The target was a lipid/polyisoprenoid-binding YceI-like domain-containing protein from Cytophagia.

Target sequence: MRTLRIITSALFLVFVVQAEAQEKYEIVDGSGYLVISGKSNTSEWMLKSNQLKGDAQILMNGDQLQHLSRVIVNIDAKTIKNAENKRMTKKAQSVLLTEDNPLVTFFAYGFSQLNDEPMQMHGNLYMAGKNVDLLFTFSTRMQDEIVWIVATAESKFSAFGLEPPTDFGGAVQCEDDLKIEVQLPLVKANDIK

Starting minibinder sequence: DEESEKEGTIELEVDKETYEVLKRMKSFFLEVGKREVLKVHIEEFKKDGDLYRIRARYERLPL

Computed backbone of the complex, before any changes:
Amino acid sequence: MRTLRIITSALFLVFVVQAEAQEKYEIVDGSGYLVISGKSNTSEWMLKSNQLKGDAQILMNGDQLQHLSRVIVNIDAKTIKNAENKRMTKKAQSVLLTEDNPLVTFFAYGFSQLNDEPMQMHGNLYMAGKNVDLLFTFSTRMQDEIVWIVATAESKFSAFGLEPPTDFGGAVQCEDDLKIEVQLPLVKANDIK
Amino acid sequence: DEESEKEGTIELEVDKETYEVLKRMKSFFLEVGKREVLKVHIEEFKKDGDLYRIRARYERLPL
């Protein structure tokens, strides 16, 4: 059983190319955000965190993103909230099981050649104790040496093993569908103050 | 057809930060080329000095 040798050889070539070409970029403190949103029978709801930490390995060619190979974003789960609605925030923290699962992590690994639109990346979101597969549609831009990545994906409460929540004795009932939006401002690691 | 192999085994050397994330996730997507994506299920975590390695099974996603 030597299938490892064949796959290792092919992956080794890919890894060597990525290692030679990529630079580490870090999330600019306080500038990025994660939004989780959806619908209920009465309204649209949203939760937001702007306390994202992490980094990405990126190859740029001038202002063009050429590869985006490893992305790690860590978020304190209790910062995912609605700042204008304390009741919703408390409900969200209970539903997302934040007490036992205080870290939300987004992870993507590999490389993409990025000249087709829309650009898409497979990734994983660890939240509420579950690792959920996501397909992100994303775009990038560079402005003032900041690489901005804007990405969206669709998911469901049930993908996380959660029931769509209810409130007010059942008068408010959320749909299963979720939308996930992420905005990441990234700077080269050696541009840190 | 070797290019159409649906599943197999892979070993990756990763940095420490990636290794620690993967211990929580246990599985992930790996993009290996133009529109070629593997879903990877980690079977073993190996640390040998400063080398962080994982051994995994994968399945190839359809295009």

All structures here were computed, and every judgment of binding came from a prediction about the interface rather than a measurement.

The first design changed the binder's aspartate 15 to glutamate, serine 27 to leucine and phenylalanine 29 to histidine, which was expected to hurt binding. Glu15 kept the salt bridge to target Arg70. On the second strand, Leu27 could not make serine's side-chain hydrogen bond to target Asn131, and His29 traded contact with target His122 and Gly123 for a hydrogen bond to Asn124. The causes could not be separated, and the starting design remained the incumbent.

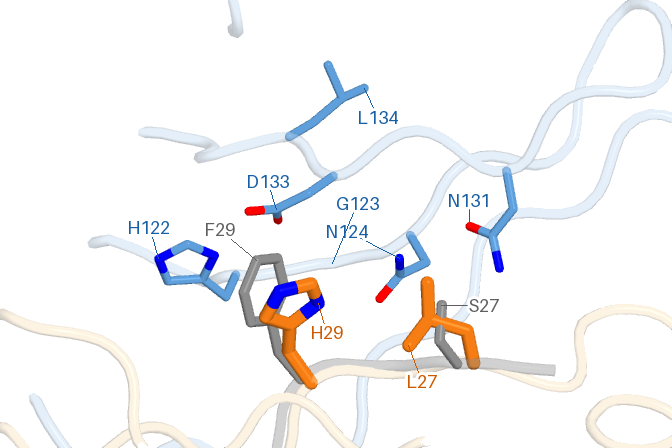
Phenylalanine 29 to histidine and serine 27 to leucine near target His122, Asn124, Asn131 and Asp133, with old side chains gray, new ones orange and target residues blue. In every panel, a dashed line is a polar contact in that particular model; the description keeps to bonds found in a majority of the models.

Changing arginine 35 to lysine and tyrosine 58 to histidine was expected to make little difference. Neither original residue had steady contact with the target, and afterward loop residue Lys35 only grazed target Gln113. The binder shifted and its Glu31 lost backbone pairing with target Tyr109 and Phe111, at no evident cost. The incumbent stayed.

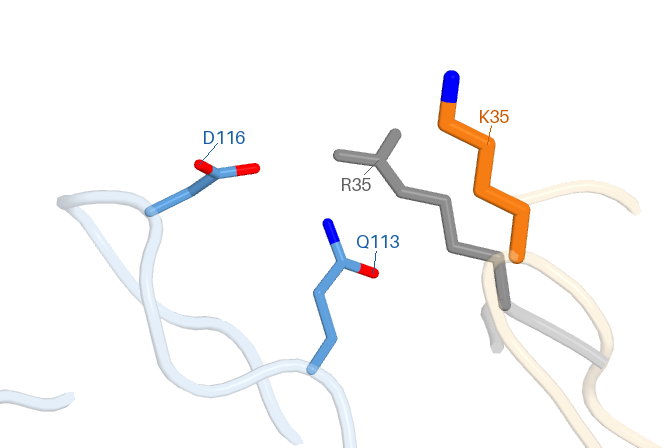
Arginine 35 to lysine, with target Gln113 and Asp116.

Methionine 25 to glutamine, with tyrosine 58 to valine, was expected to hurt. From the binder's helix, Met25 had lain against target Thr105, Phe107, Asn124, Tyr126 and Asn131, whereas Gln25 reached only Tyr126 and Asn131. Position 58 stayed clear of the target, so a polar amide on a partly aromatic patch was the likelier problem. Both substitutions were dropped.

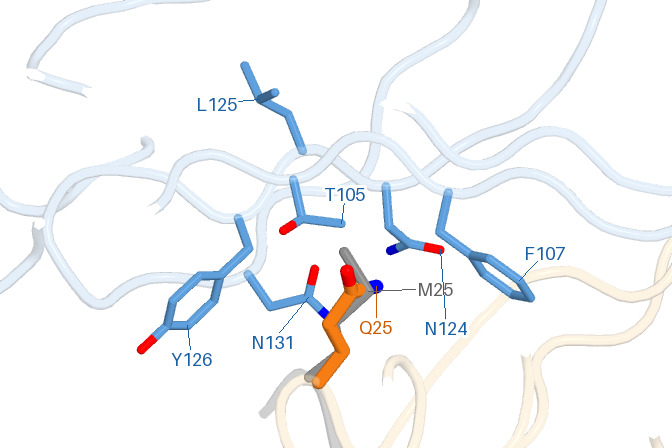
Methionine 25 to glutamine, with target Thr105, Phe107, Tyr126 and Asn131.

Arginine 24 to isoleucine, phenylalanine 29 to histidine and lysine 39 to isoleucine together left predicted binding about level. Ile24 exchanged a hydrogen bond to target Thr105 for contact with Tyr126, His29 behaved as before, and Ile39 gave up the salt bridge to target Asp133. Either these losses were minor or the new contacts offset them. The incumbent was retained.

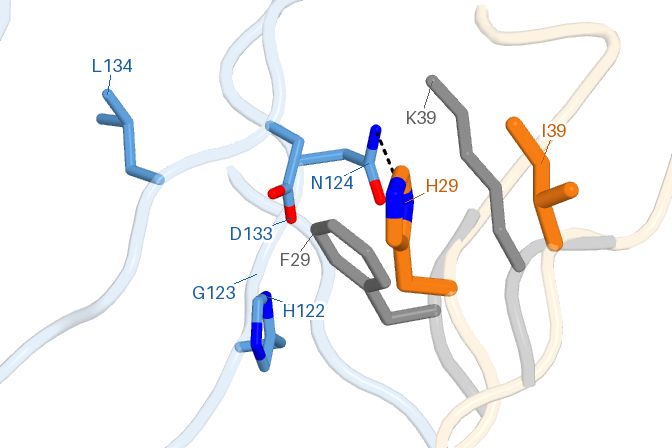
Phenylalanine 29 to histidine and lysine 39 to isoleucine, with target His122, Asn124 and Asp133.

The next design took phenylalanine 29 to tryptophan and glycine 33 to serine, and was expected to help. Trp29 still lay against target His122 and Asp133, but also reached Leu134 and hydrogen-bonded to Asp133. An indole offers both a broad face and an NH donor, which plausibly suited this mixed polar and nonpolar surface. Ser33, like the glycine, only brushed target Phe111, although its share was not isolated. This design became the incumbent.

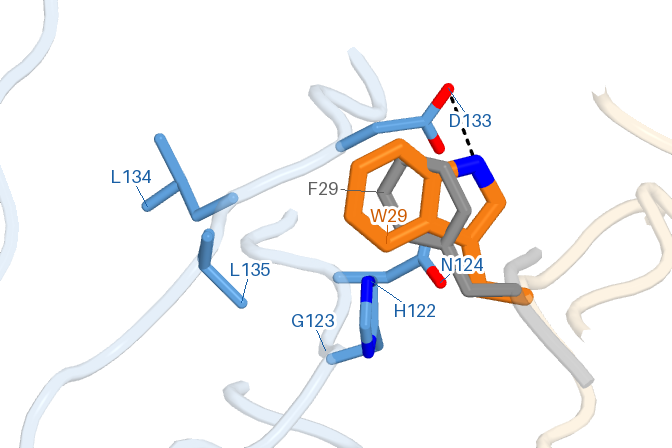
Phenylalanine 29 to tryptophan, with target His122, Asp133, Leu134 and Leu135.

Isoleucine 10 to leucine, glutamate 13 to threonine and valine 21 to methionine were together expected to hurt. Positions 10 and 13, on the first strand, had at most faint target contact. In the helix, Met21 kept target Thr105 and Phe107 but lost Ile72, suggesting that a long, flexible chain fitted less well than compact valine. The incumbent held.

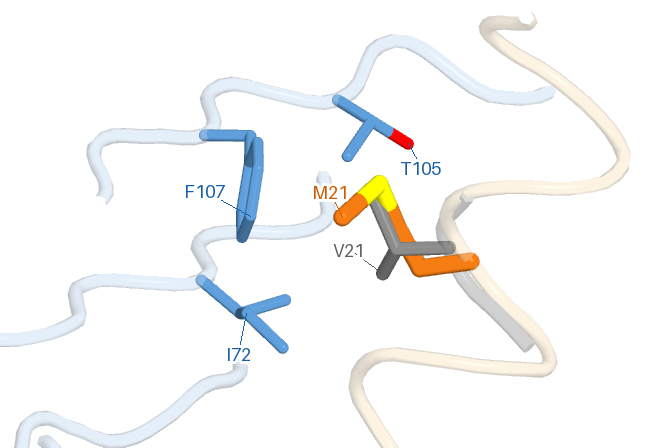
Valine 21 to methionine, with target Ile72, Thr105 and Phe107.

A large predicted loss followed isoleucine 10 to glutamine and aspartate 15 to proline. Loop residue Asp15 had formed a salt bridge with target Arg70 and a hydrogen bond with Gln57, and proline made neither. Gln10 met target Phe12, and the binder moved. Losing the charge pair was a plausible cause, as was proline's constraint on the loop. The design was discarded.

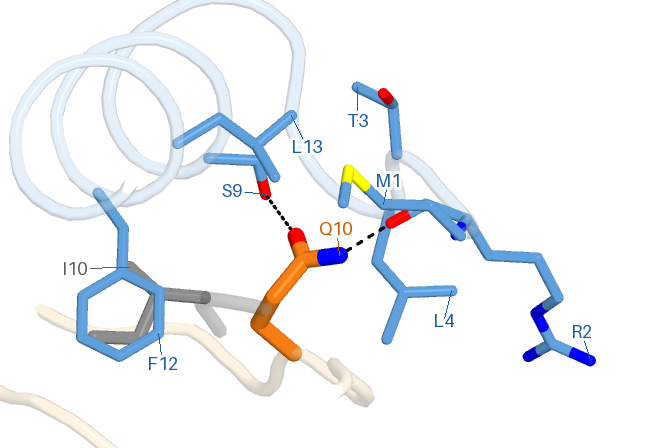
Isoleucine 10 to glutamine, with target Ser9, Phe12 and Leu13.

Leucine 30 to phenylalanine and glutamate 31 to glutamine were expected to help. Leu30 had rested on target Tyr109, and the broader Phe30 also covered Gly110, where the absence of a side chain can leave room for a flat ring. Gln31 had less contact with target His122 but kept a hydrogen bond to it, along with backbone pairing to Tyr109 and Phe111. Binder Lys34 also gained a salt bridge to target Asp116. The pair shared the credit and entered the incumbent.

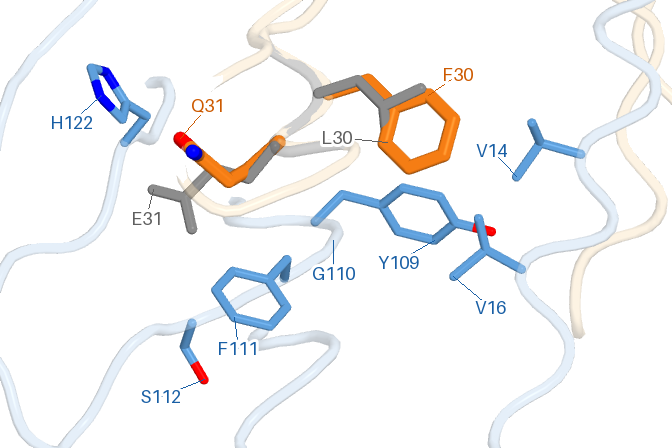
Leucine 30 to phenylalanine and glutamate 31 to glutamine, with target Tyr109, Gly110, Phe111 and His122.

Three substitutions, methionine 25 to leucine, lysine 34 to arginine and leucine 63 to glutamine, were expected to help as a group. Leu25 left target Asn124 but preserved contact with Phe107, Tyr126 and Asn131, perhaps as a less flexible way to cover the same aromatic patch. Arg34 kept the salt bridge to target Asp116 while leaving Phe111, and Gln63 had no steady contact. Binder Trp29 regained target Leu134, which it had lost in the previous design. The contacts did not clearly explain the gain. All three were carried forward.

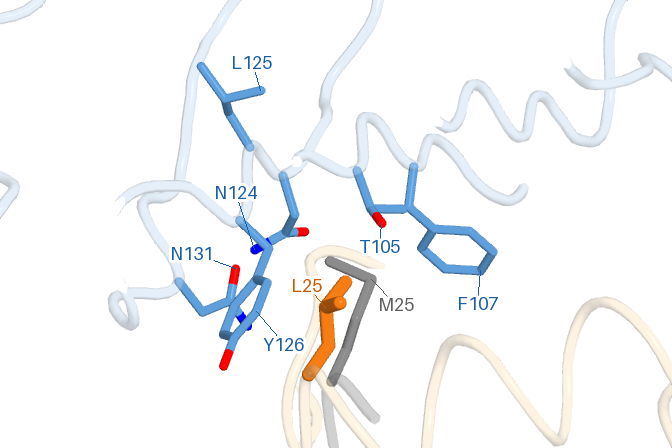
Methionine 25 to leucine, with target Phe107, Asn124, Tyr126 and Asn131.

Replacing tryptophan 29 with asparagine and phenylalanine 30 with threonine was expected to hurt. Asn29 still hydrogen-bonded to target Asp133 but lost His122, Leu134 and Leu135. Thr30 bonded to the backbone of target Tyr109 instead of covering Tyr109 and Gly110, and the binder shifted. Small polar groups apparently could not replace the rings' surface, and the incumbent stood.

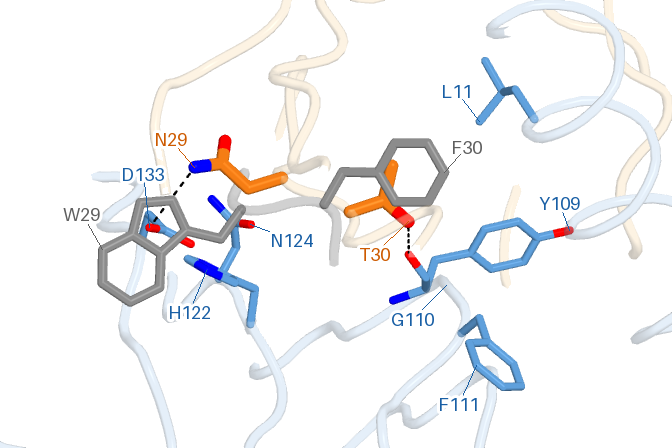
Tryptophan 29 to asparagine and phenylalanine 30 to threonine, with target Tyr109, Gly110, His122 and Asp133.

Aspartate 15 to asparagine, arginine 34 to leucine and lysine 39 to arginine were expected to hurt badly. The salt bridges to target Arg70, Asp116 and Asp133 all disappeared: Asn15 only skimmed Arg70, Leu34 settled against Gln113, and Arg39 found no steady partner. The binder moved, losing hydrogen bonds to target Asn131. These charge pairs may have jointly held it in place. None of the substitutions was kept.

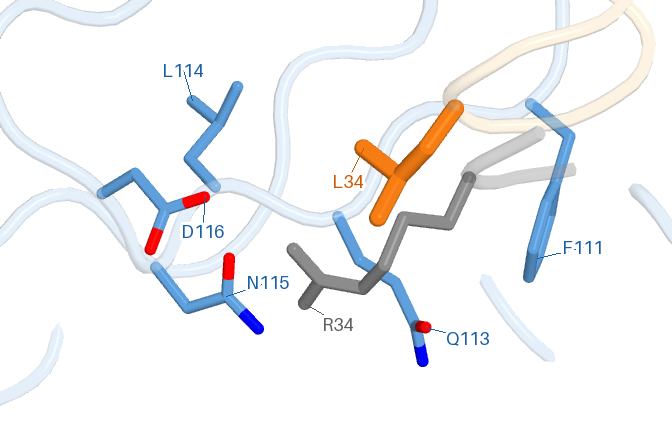
Arginine 34 to leucine, with target Phe111, Gln113 and Asp116.

With valine 14 to arginine and lysine 39 to methionine, predicted binding fell sharply. Arg14 lay against target Tyr109 and hydrogen-bonded to it, where valine had made only slight contact. Met39 lost target Asp133, and the binder again slipped from its hydrogen bonds to Asn131. Since an earlier design had tolerated isoleucine at 39, the bulky Arg14 may have contributed by displacing the binder. The incumbent was unchanged.

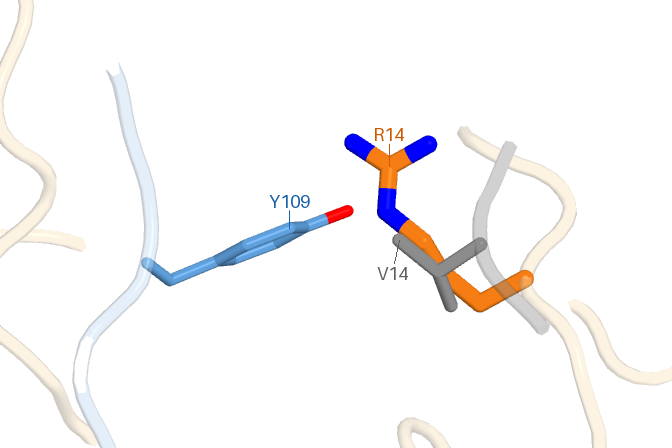
Valine 14 to arginine, with target Tyr109.

Glutamate 13 to arginine, paired with lysine 39 to arginine, was expected to hurt. Position 13 remained at the fringe of target Tyr109, and Arg39 preserved the salt bridge to Asp133, so direct contacts explained little. The binder did shift, and its Trp29 came away from target Leu134 and Leu135. The pair was set aside.

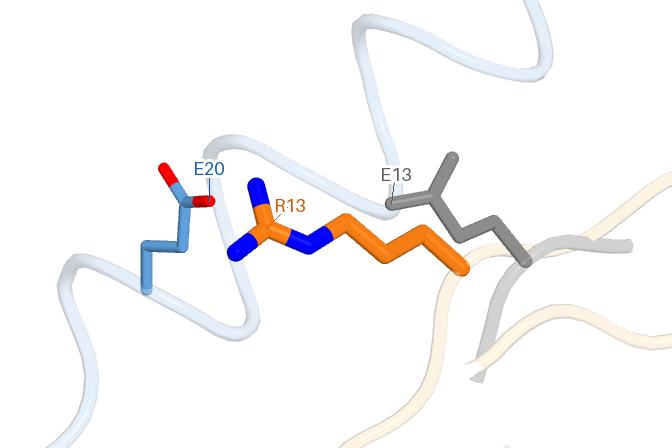
Glutamate 13 to arginine, with target Glu20.

The combination of leucine 12 to glutamate, aspartate 15 to isoleucine and leucine 25 to aspartate was expected to hurt severely. No reliable bound arrangement emerged, so new contacts could not be read. The design removed the partner of target Arg70 and put a charge where leucine had met target Phe107 and Tyr126. Either could have been costly, as could the charge at 12. The incumbent remained.

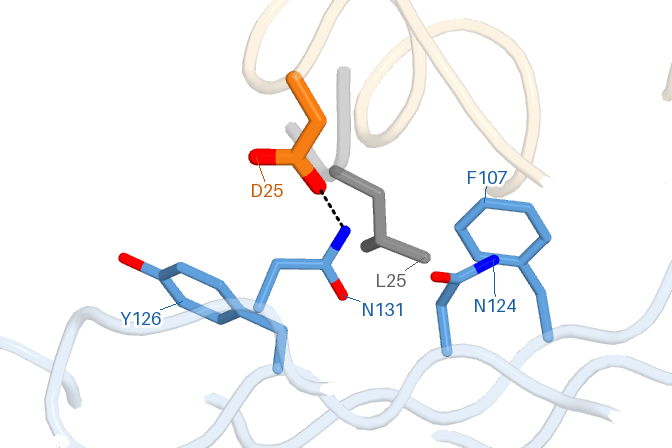
Leucine 25 to aspartate, with target Phe107, Asn124, Tyr126 and Asn131.

Valine 21 to threonine and leucine 22 to lysine were also expected to hurt greatly, and the binder could not be placed with confidence. Both helix residues had pressed on target Phe107, with Val21 also meeting Ile72 and Thr105. Burying a hydroxyl and a charge against this largely nonpolar surface was probably unfavorable. Neither substitution was adopted.

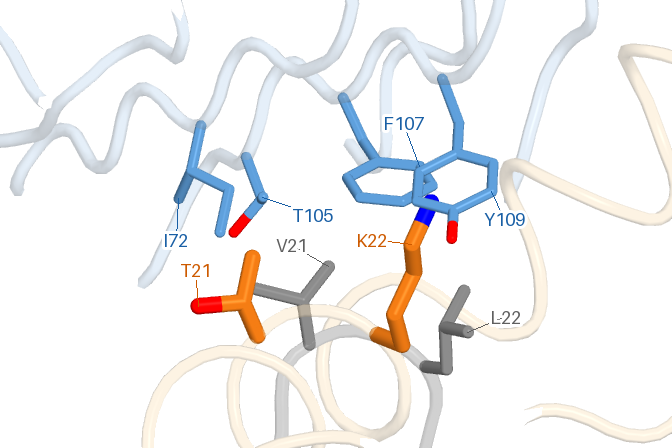
Valine 21 to threonine and leucine 22 to lysine, laid onto the incumbent's pose, with target Ile72, Thr105, Phe107 and Tyr109.

Changing valine 21 to alanine, phenylalanine 28 to lysine and valine 32 to methionine brought a steep predicted decline. Ala21 no longer reached target Thr105. Lys28 abandoned the ring's contacts with target Phe107 and Tyr109, making a backbone hydrogen bond to Asn124 in a shifted complex, while Met32 stayed peripheral. Thinner nonpolar cover around Phe107 was the likely reason, and the incumbent was kept.

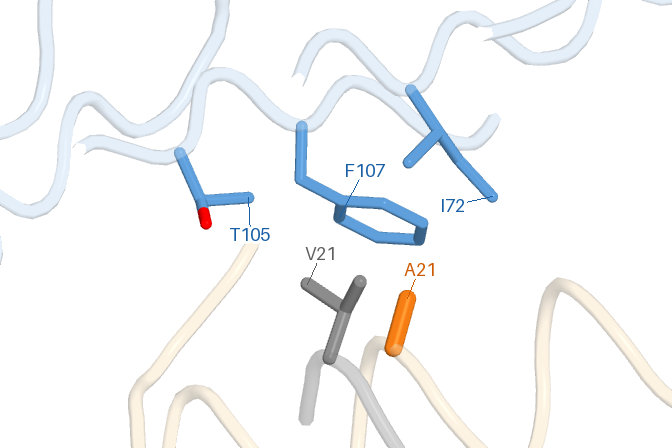
Valine 21 to alanine, with target Ile72, Thr105 and Phe107.

Aspartate 15 to histidine, leucine 25 to phenylalanine and lysine 39 to arginine were expected to hurt substantially. Phe25 added contact with target Thr105 and Asn124, and Arg39 kept the bridge to Asp133, but His15 lost the bridge to Arg70 and the binder moved. The wider contact at 25 did not rescue the design and may itself have crowded the helix. The design was rejected.

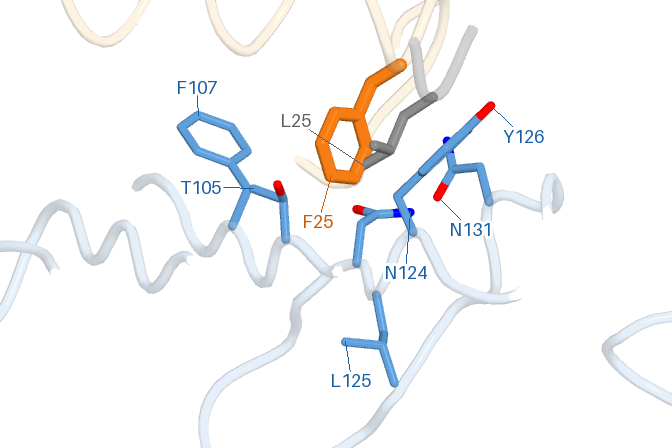
Leucine 25 to phenylalanine, with target Thr105, Phe107, Asn124 and Tyr126.

Valine 32 to isoleucine and valine 37 to serine were expected to hurt. Position 32 still only grazed target Phe111. On the third strand, Ser37 nearly lost valine's contact with target His122, and binder Trp29 left target Leu134 and Leu135 as the complex shifted. Valine's nonpolar bulk probably supported this part of the interface. The incumbent stayed in place.

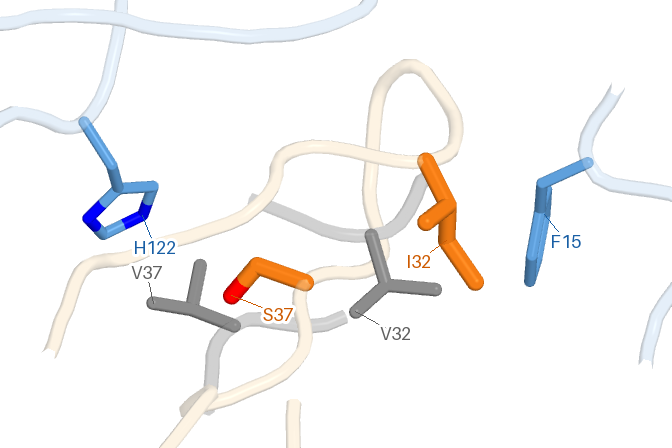
Valine 32 to isoleucine and valine 37 to serine, with target Phe15 and His122.

The best design overall carried Leu25, Trp29, Phe30, Gln31, Ser33, Arg34 and Gln63. It had a confidently modelled interface and was predicted to bind far better than the start.

Its sequence: DEESEKEGTIELEVDKETYEVLKRLKSFWFQVSRREVLKVHIEEFKKDGDLYRIRARYERLPQ

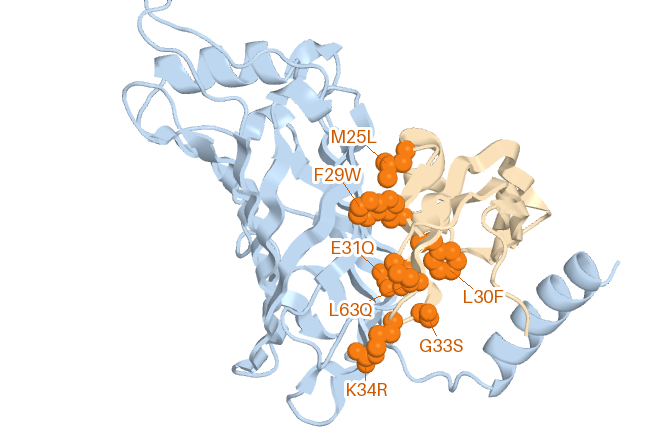
The whole final complex, with the target pale blue, the binder pale orange and side chains that differ from the start as orange spheres.

The predictions favored a nonpolar core over target Ile72, Phe107, Tyr109 and Tyr126, supplied by binder Val21, Leu22, Leu25 and Phe28. Medium-sized aliphatic side chains suited the helix positions. Along the second strand, they favored aromatic rings: Trp29 across target His122, Asp133 and Leu134, and Phe30 on Tyr109 and Gly110. Binder Val37 added cover on target His122, while Ser27 hydrogen-bonded to target Asn131 and Gln31 paired with the backbone of target Tyr109 and Phe111.

Around that core, the predictions favored an acid at binder position 15 facing target Arg70, since every design lacking one fared far worse. They also supported a basic residue at 34 facing target Asp116 and, less firmly, lysine at 39 facing Asp133. They argued against polar or charged residues in the core, small polar replacements for the rings, and added contacts that came with a displaced binder. Because every design combined substitutions, these preferences remained inferences about individual positions.